Researcher: The target is the quinol monooxygenase YgiN from Fodinibius: MKNSDLVIMTTAEAKPGKQKTVQQALRDVAKAARSQSGCIEYNVFRSAENPAVTVNFERWGSKEERDTFLASEDVKKFASAVSDGFVESPQPVSYEILEEA

The starting nanobody is: DVQLVESGGGLVQPGGSLRLSCAASGFTGRTNQMGWFRQAPGKEREFIGGIMSFFDAHYYAVSVKGRFTISRDNSKNTLYLQMNSLRPEDTAVYYCAASQRLVFGDEEGFQYWGQGTLVTVSS

Predicted starting complex, target first:
């Protein structure tokens, strides 16, 4: 993992009754992201303790490549499929690799 | 009740800059999508850009890309529009819009609208 890689993690919780729909949409957009130029890694993890909660882990070669994906039809499809299906609007958080001293 | 209140409009010379603010209140949680539209005299309302919360995606109409920057202060539920290199064709009433749904891009997807603030770009 290079220091210049863009690393983003997003925690999301599906509303009661929306888990299947939301988590399928999350898997679908992850699959689309993995096909994109500059996507190094895109994984969706589900909490073992609370199956309504997921974490998206993203790693991209550049912000520009991620921005290109975000403008795609696949992201529009994701947005429509999820609609208001999250308990609260998720916020992505950027990370940097913690290098050893 | 949900309210969106725009501020910061005014008269500016071509090449100038202006910052608009949109204060959102009355939501029971964070908005999933916020955006800016504008309507020039005699024209249809045009989407100029917005933020989709899930990805923190910032997107812009081609006509303003590179000149306008949208940002949001989540703690204050406030959306900003920084307009640089203004041109006479940017003259319009600028509207803030929001949705608690995660809906990409289209005017029909926005549930709430502000009253608008006038921006005039003139010599």
């Amino acid at each position: 993992m290079k220091n210049s890689d863009l690393v983003i993690m997003t925690t999301a919780e599906a509303k009661p009754g929306k888990q299947k729909t939301v988590q399928q949409a999350l898997r679908d957009v992850a699959k689309a992201a993995r096909s994109q130029s500059g996507c190094i890694e895109y994984n969706v993890f589900r909490s073992a303790e609370n199956p309504a909660v997921t974490v998206n882990f993203e790693r991209w070669g550049s912000k520009e490549e991620r921005d290109t994906f975000l403008a795609s039809e696949d992201v529009k499809k994701f947005a429509s499929a999820v609609s208001d299906g999250f308990v609260e609007s998720p916020q992505p958080v950027s990370y940097e690799i913690l290098e050893e001293a | 009740d949900v309210q969106l209140v725009e501020s910061g409009g005014g008269l500016v010379q071509p090449g100038g800059s202006l910052r608009l603010s949109c204060a959102a209140s009355g939501f029971t949680g964070r908005t999933n999508q916020m955006g800016w539209f504008r309507q020039a005299p005699g024209k249809e309302r045009e989407f100029i850009g917005g933020i989709m919360s899930f990805f923190d995606a910032h997107y812009y109409a081609v006509s303003v890309k590179g000149r306008f920057t949208i940002s949001r202060d989540n703690s204050k539920n406030t959306l900003y529009l920084q307009m640089n290199s203004l041109r006479p064709e940017d003259t319009a009433v600028y509207y803030c819009a929001a949705s608690q749904r995660l809906v990409f891009g289209d005017e029909e997807g926005f549930q709430y609208w502000g009253q608008g603030t006038l921006v005039t770009v003139s010599s």

Where do they meet?

Modeller: The structures and binding outcomes here are all predictions from modelled interfaces, not measurements. Numbering runs sequentially along each chain, without an antibody scheme.

In the binder's CDR2, Phe54 sits among target Thr10, Leu26, Phe78, Phe86 and Pro90, while Phe55 meets target Val29, Leu70, Val75 and Phe78. CDR1 lies along the target loop around Glu88 and Ser89, and CDR3 covers the largely helical stretch from Lys76 to Asp84. Each variant is compared with its parent, the best design so far.

Researcher: Is the Asn32 to Ile variant predicted to bind less or more avidly than the parent?

Modeller: Less avidly. In CDR1, Asn32 hydrogen-bonds to target Ser89, which an isoleucine side chain cannot do. That may be the cost, though the variant has no reliable pose.

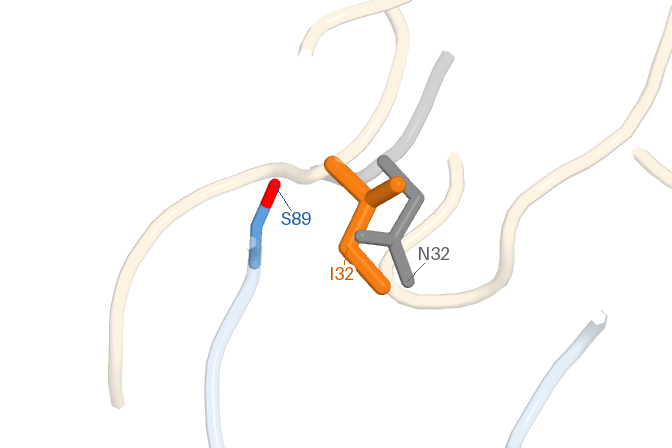
Asn32 to Ile beside target Ser89, with the old side chain gray, the new one orange and the target blue. Only one of the repeated predictions is pictured each time, with dashes for its possible hydrogen bonds; a bond that most other predictions lack is treated as absent in the text.

Researcher: How would you classify the effect of Phe54 to Ser?

Modeller: Predicted binding decreases. The variant cannot be placed confidently, but a small, polar serine would presumably leave the hydrophobic pocket around target Leu26, Phe78 and Phe86 unfilled.

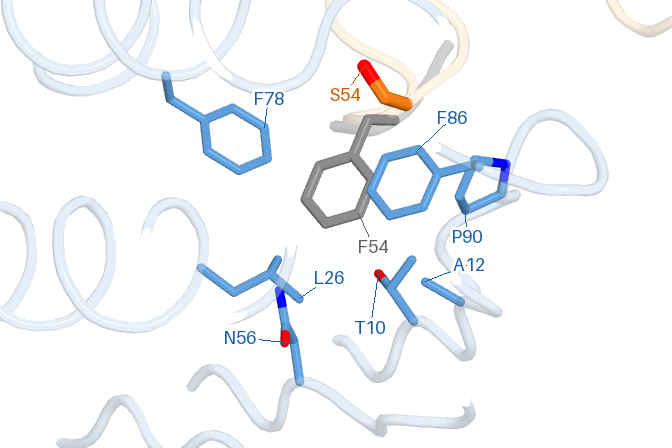
Phe54 to Ser, laid onto the parent's pose, among target Leu26, Phe78 and Phe86.

Researcher: Which direction does binding move with Gly29 to Asn plus Gln100 to Thr?

Modeller: Upward, by prediction, and this becomes the parent. In CDR1, Gly29 has no steady contact, whereas Asn29 rests against target Glu88. In CDR3, Gln100 grazes target Asp84, and Thr100 grazes Ser83 as well. Binder Met52 also gains packing on target Ala79. The added packing may help, but neither mutation can be credited alone.

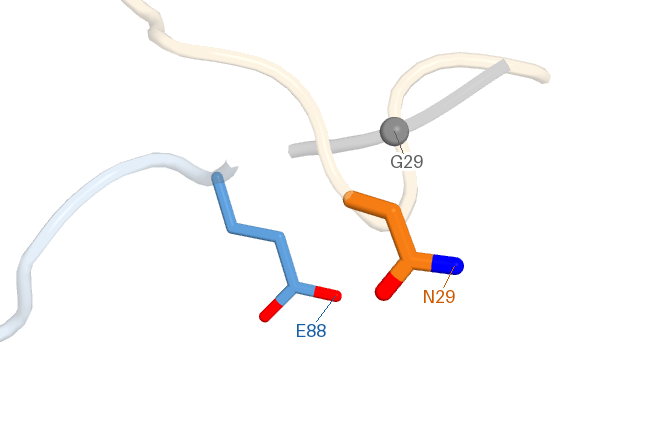
Gly29 to Asn beside target Glu88.

Researcher: Does Phe54 to Leu make the binder less effective?

Modeller: Yes, far less effective in the prediction, with no dependable pose. Leucine is hydrophobic but lacks the broad, flat ring, which suggests that the pocket needs shape as well as greasiness. The contacts do not explain why it costs more than serine does.

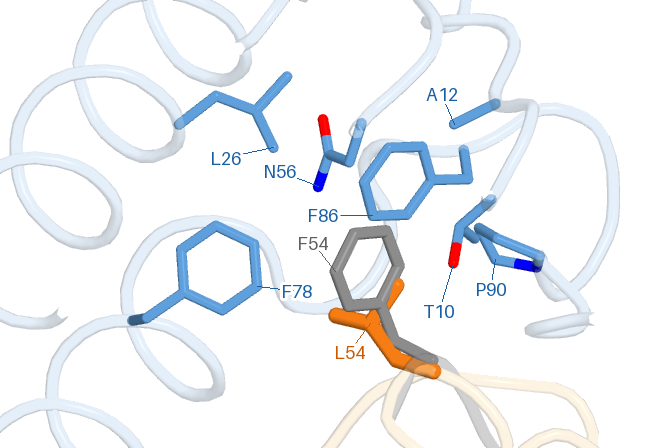
Phe54 to Leu among target Leu26, Phe78 and Phe86.

Researcher: In which direction does Phe54 to Tyr push binding?

Modeller: Downward, as modelled. Tyrosine keeps the ring's packing and adds a hydrogen bond to target Asn56. Elsewhere, binder Arg30 gains contact with target Gln91, while Met52 loses target Ala79 and Arg101 loses target Ser83. Burying a hydroxyl may cost more than its hydrogen bond repays.

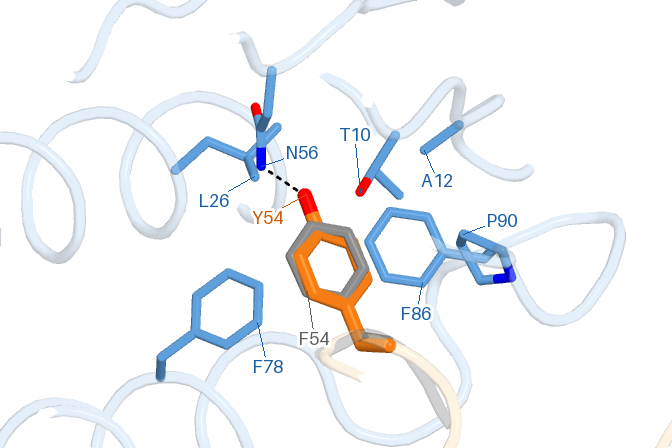
Phe54 to Tyr among target Asn56, Phe78 and Phe86.

Researcher: With Met52 to Ile and Ser53 to Gly, is binding expected to be less or more avid?

Modeller: Far less avid. In the parent's CDR2, Met52 lies against target Val75 and Ala79, and Ser53 hydrogen-bonds to target Ser89. The variant's placement is uncertain. Glycine removes the hydroxyl and isoleucine branches near the backbone, so either could unsettle the loop carrying Phe54.

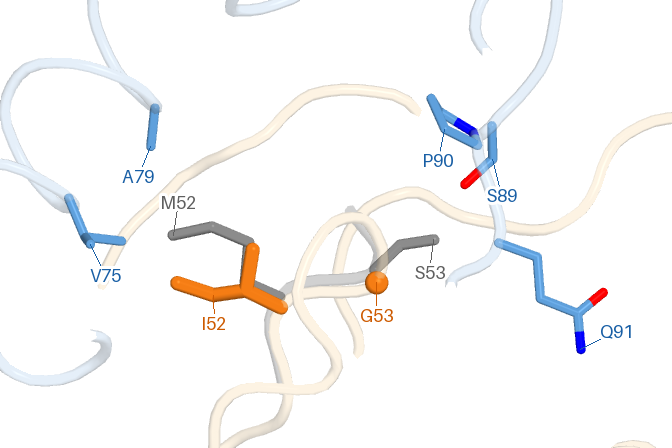
Met52 to Ile and Ser53 to Gly near target Val75, Ala79 and Ser89.

Researcher: Is binding increased, decreased or unchanged by His58 to Ala?

Modeller: Increased, by prediction, so Ala58 is carried forward. Neither residue at this CDR2 position touches the target steadily, and binder Arg101 and Leu102 actually lose their packing and backbone hydrogen bond, respectively, with target Ser83. The contacts do not explain the gain.

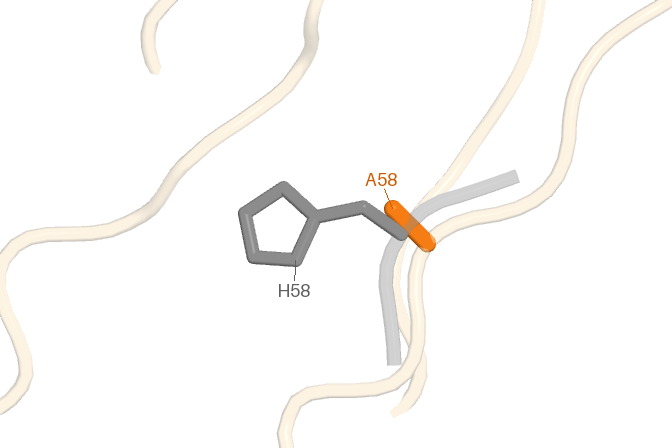
His58 to Ala, with no target residue near enough to draw.

Researcher: Which way does binding move with Ser53 to Glu and Asp56 to Leu?

Modeller: Sharply downward in the prediction, and no trustworthy pose emerges. In the parent, Ser53 hydrogen-bonds to target Ser89 and Asp56 leans on target Pro92. A long, charged glutamate may not fit, or leucine may disturb CDR2, but their effects cannot be separated.

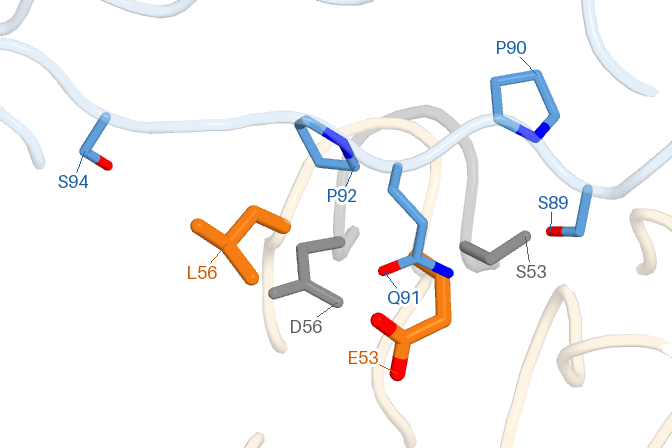
Ser53 to Glu and Asp56 to Leu near target Ser89, Pro90 and Pro92.

Researcher: Do Arg30 to Met and Ala57 to Leu render the binder less effective?

Modeller: Yes, predicted binding is far weaker. In CDR1, Arg30 sits near target Lys15, a like charge, and in CDR2, Ala57 touches target Leu70. Removing repulsion and enlarging a hydrophobic contact sound helpful, yet the variant has no confident placement. Leucine may crowd the target helix, or arginine may matter in a way its current contacts miss.

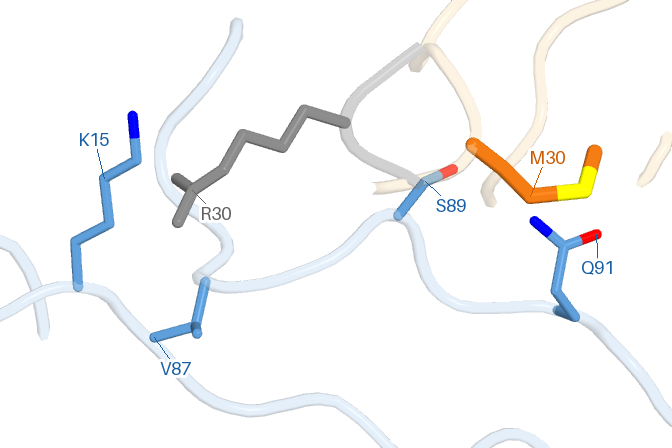
Arg30 to Met, laid onto the parent's pose, near target Lys15, Ser89 and Gln91.

Researcher: Where does Asn29 to Gln push binding?

Modeller: Steeply downward, as computed. In this parent, Asn29 packs against and hydrogen-bonds to target Glu88, while its backbone pairs with that of target Ser89. Glutamine carries the same amide one carbon farther out. Its pose is unresolved, but the result suggests that reach matters here.

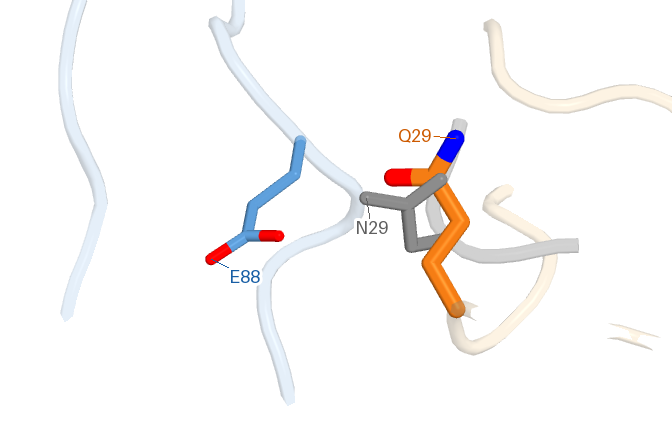
Asn29 to Gln beside target Glu88.

Researcher: Does the variant with Asn32 to Phe and Ala58 to Thr bind less or more avidly?

Modeller: Less avidly, by prediction. Phe32 only brushes target Ser89, where Asn32 makes a hydrogen bond, and position 58 still has no steady contact. Binder Leu102 gains packing on target Phe86, but Asn29 and Thr31 lose their hydrogen bonds to the target's Glu88 and Ser89 loop. The ring may displace CDR1, although Thr58 could also contribute.

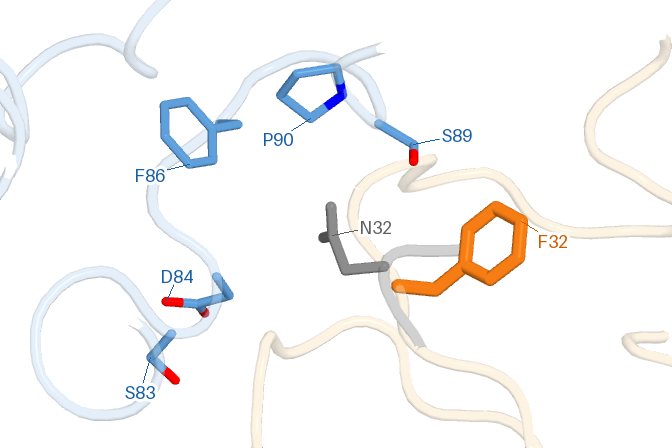
Asn32 to Phe near target Phe86, Ser89 and Pro90.

Researcher: How would you classify Thr31 to Ile?

Modeller: Modelled binding decreases. Both residues hydrogen-bond to target Ser89 through the CDR1 backbone, so the contacts offer no explanation.

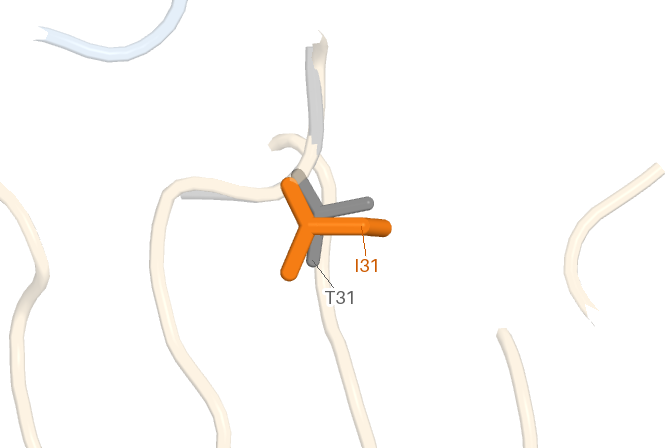
Thr31 to Ile, with no target residue near enough to draw.

Researcher: Which direction does binding move with Gly105 to Asp?

Modeller: Strongly upward in the prediction, making this the parent. In CDR3, Gly105 has no steady contact, whereas Asp105 forms a salt bridge with target Lys76. Binder Tyr59 gains packing on target Ala71, and Arg101 and Leu102 recover their contacts with target Ser83. Meanwhile, binder Phe55, Ala57 and Arg72 lose contact with target Val29, Leu70 and Gln91, respectively. Pairing with the helix's positive charge plausibly drives the gain.

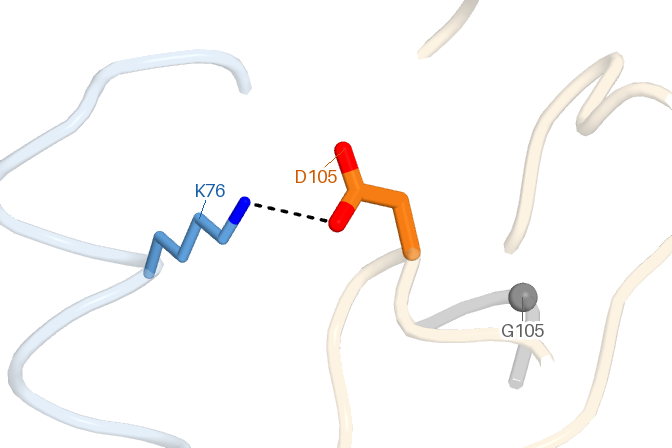
Gly105 to Asp beside target Lys76.

Researcher: Does Val103 to Trp make the binder less effective?

Modeller: Yes, less effective as modelled. In CDR3, Val103 scarcely reaches target Ala79, while tryptophan packs against it. Binder Met52 and Phe55 gain contacts too, but neighbouring Phe104 loses its hold on target Ala71, Val75 and Lys76. The bulky ring seems to gain its contact at a more useful neighbour's expense.

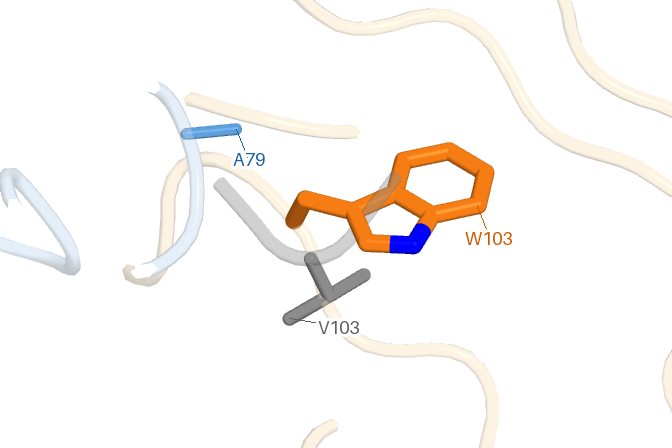
Val103 to Trp beside target Ala79.

Researcher: In which direction does Ala58 to Thr alone push binding?

Modeller: Far downward, by prediction. Ala58 grazes target Asp67, and threonine makes no steady contact. Binder Met52, Phe55 and Ala57 gain packing, but Phe54 loses target Asn56, Tyr59 loses target Ala71 and Arg101 loses target Ser83. Since alanine outranks both histidine and threonine, a small residue here may help CDR2 settle.

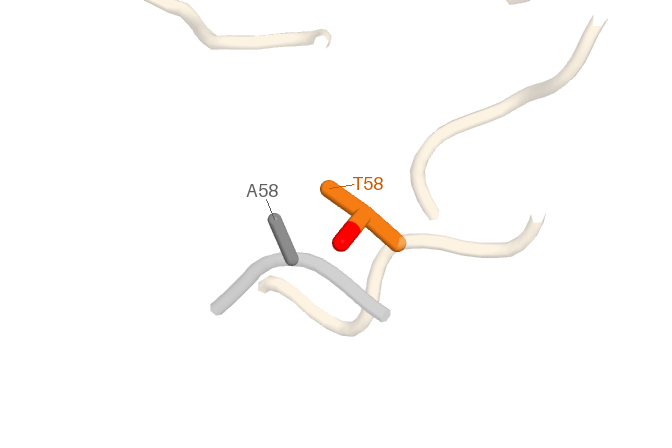
Ala58 to Thr, with no target residue near enough to draw.

Researcher: With Tyr59 to Met and Thr100 to Ile, is predicted binding less or more avid?

Modeller: Less avid. Met59 keeps the CDR2 contact with target Ala71, and Ile100 skims target Ser83 and Asp84 as threonine does. Binder Met52 gains packing on target Val75, while Asn29 loses its packing on target Glu88. That loss may matter, but nothing singles out either mutation.

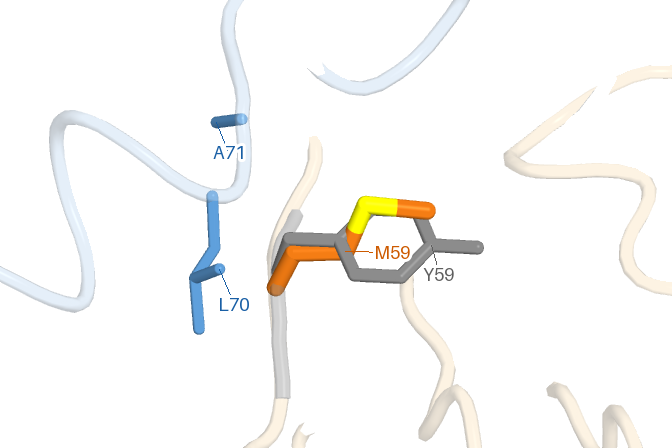
Tyr59 to Met near target Leu70 and Ala71.

Researcher: Is binding increased, decreased or unchanged by Phe104 to Lys?

Modeller: Greatly decreased, in the prediction. In CDR3, Phe104 lies across target Ala71, Val75 and Lys76. Lysine hydrogen-bonds to the backbone of target Ala71 and Ser72 but packs only against Lys76. Binder Met52 gains target Val75, and Phe54 loses target Asn56. The new bonds probably cannot offset losing the ring and bringing a positive charge near target Lys76.

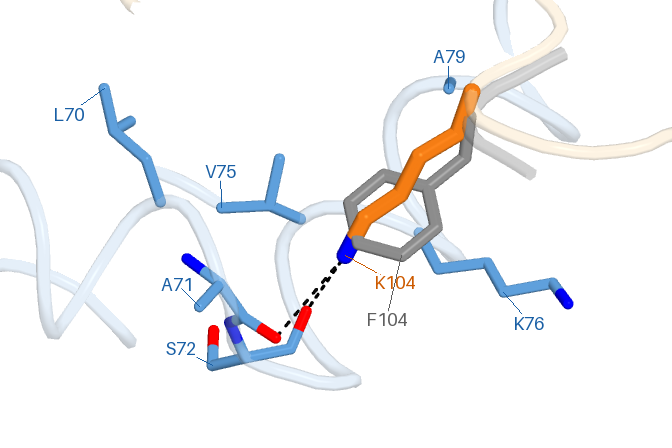
Phe104 to Lys near target Ala71, Ser72, Val75 and Lys76.

Researcher: Which design ranks best overall?

Modeller: The one combining Gly29 to Asn, His58 to Ala, Gln100 to Thr and Gly105 to Asp. It is predicted to bind far better than the start, with a confidently modelled interface.

Its sequence is: DVQLVESGGGLVQPGGSLRLSCAASGFTNRTNQMGWFRQAPGKEREFIGGIMSFFDAAYYAVSVKGRFTISRDNSKNTLYLQMNSLRPEDTAVYYCAASTRLVFDDEEGFQYWGQGTLVTVSS

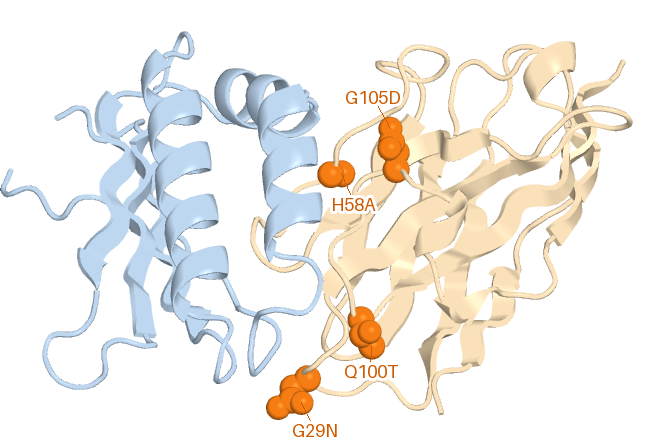
The whole final complex, with the target pale blue, the binder pale orange and side chains that differ from the start as orange spheres.

Researcher: What does this target want from a binder?

Modeller: The predictions favor an aromatic core with precise polar contacts around it. Binder Phe54 fills the pocket by target Leu26, Phe78 and Phe86 and outranks serine, leucine and tyrosine. Binder Phe104 covers the helical surface at target Ala71 and Val75, and an acidic residue at 105 pairs with target Lys76. Binder Phe55 and Leu102 add hydrophobic packing, though no variant tests them.

Along the target's Glu88 and Ser89 loop, the predictions favor short polar binder residues: Asn29, Thr31, Asn32 and probably Ser53, which changes only alongside other mutations. At binder position 58 they favor alanine, despite its minimal contact.

They disfavor lengthening Asn29, putting hydrophobic residues at 31 or 32, adding bulk at 58 or 103, and replacing Phe104 with lysine. An extra hydrogen bond or packing contact does not by itself improve predicted binding, so each mutation needs judging by what its neighbours lose as well.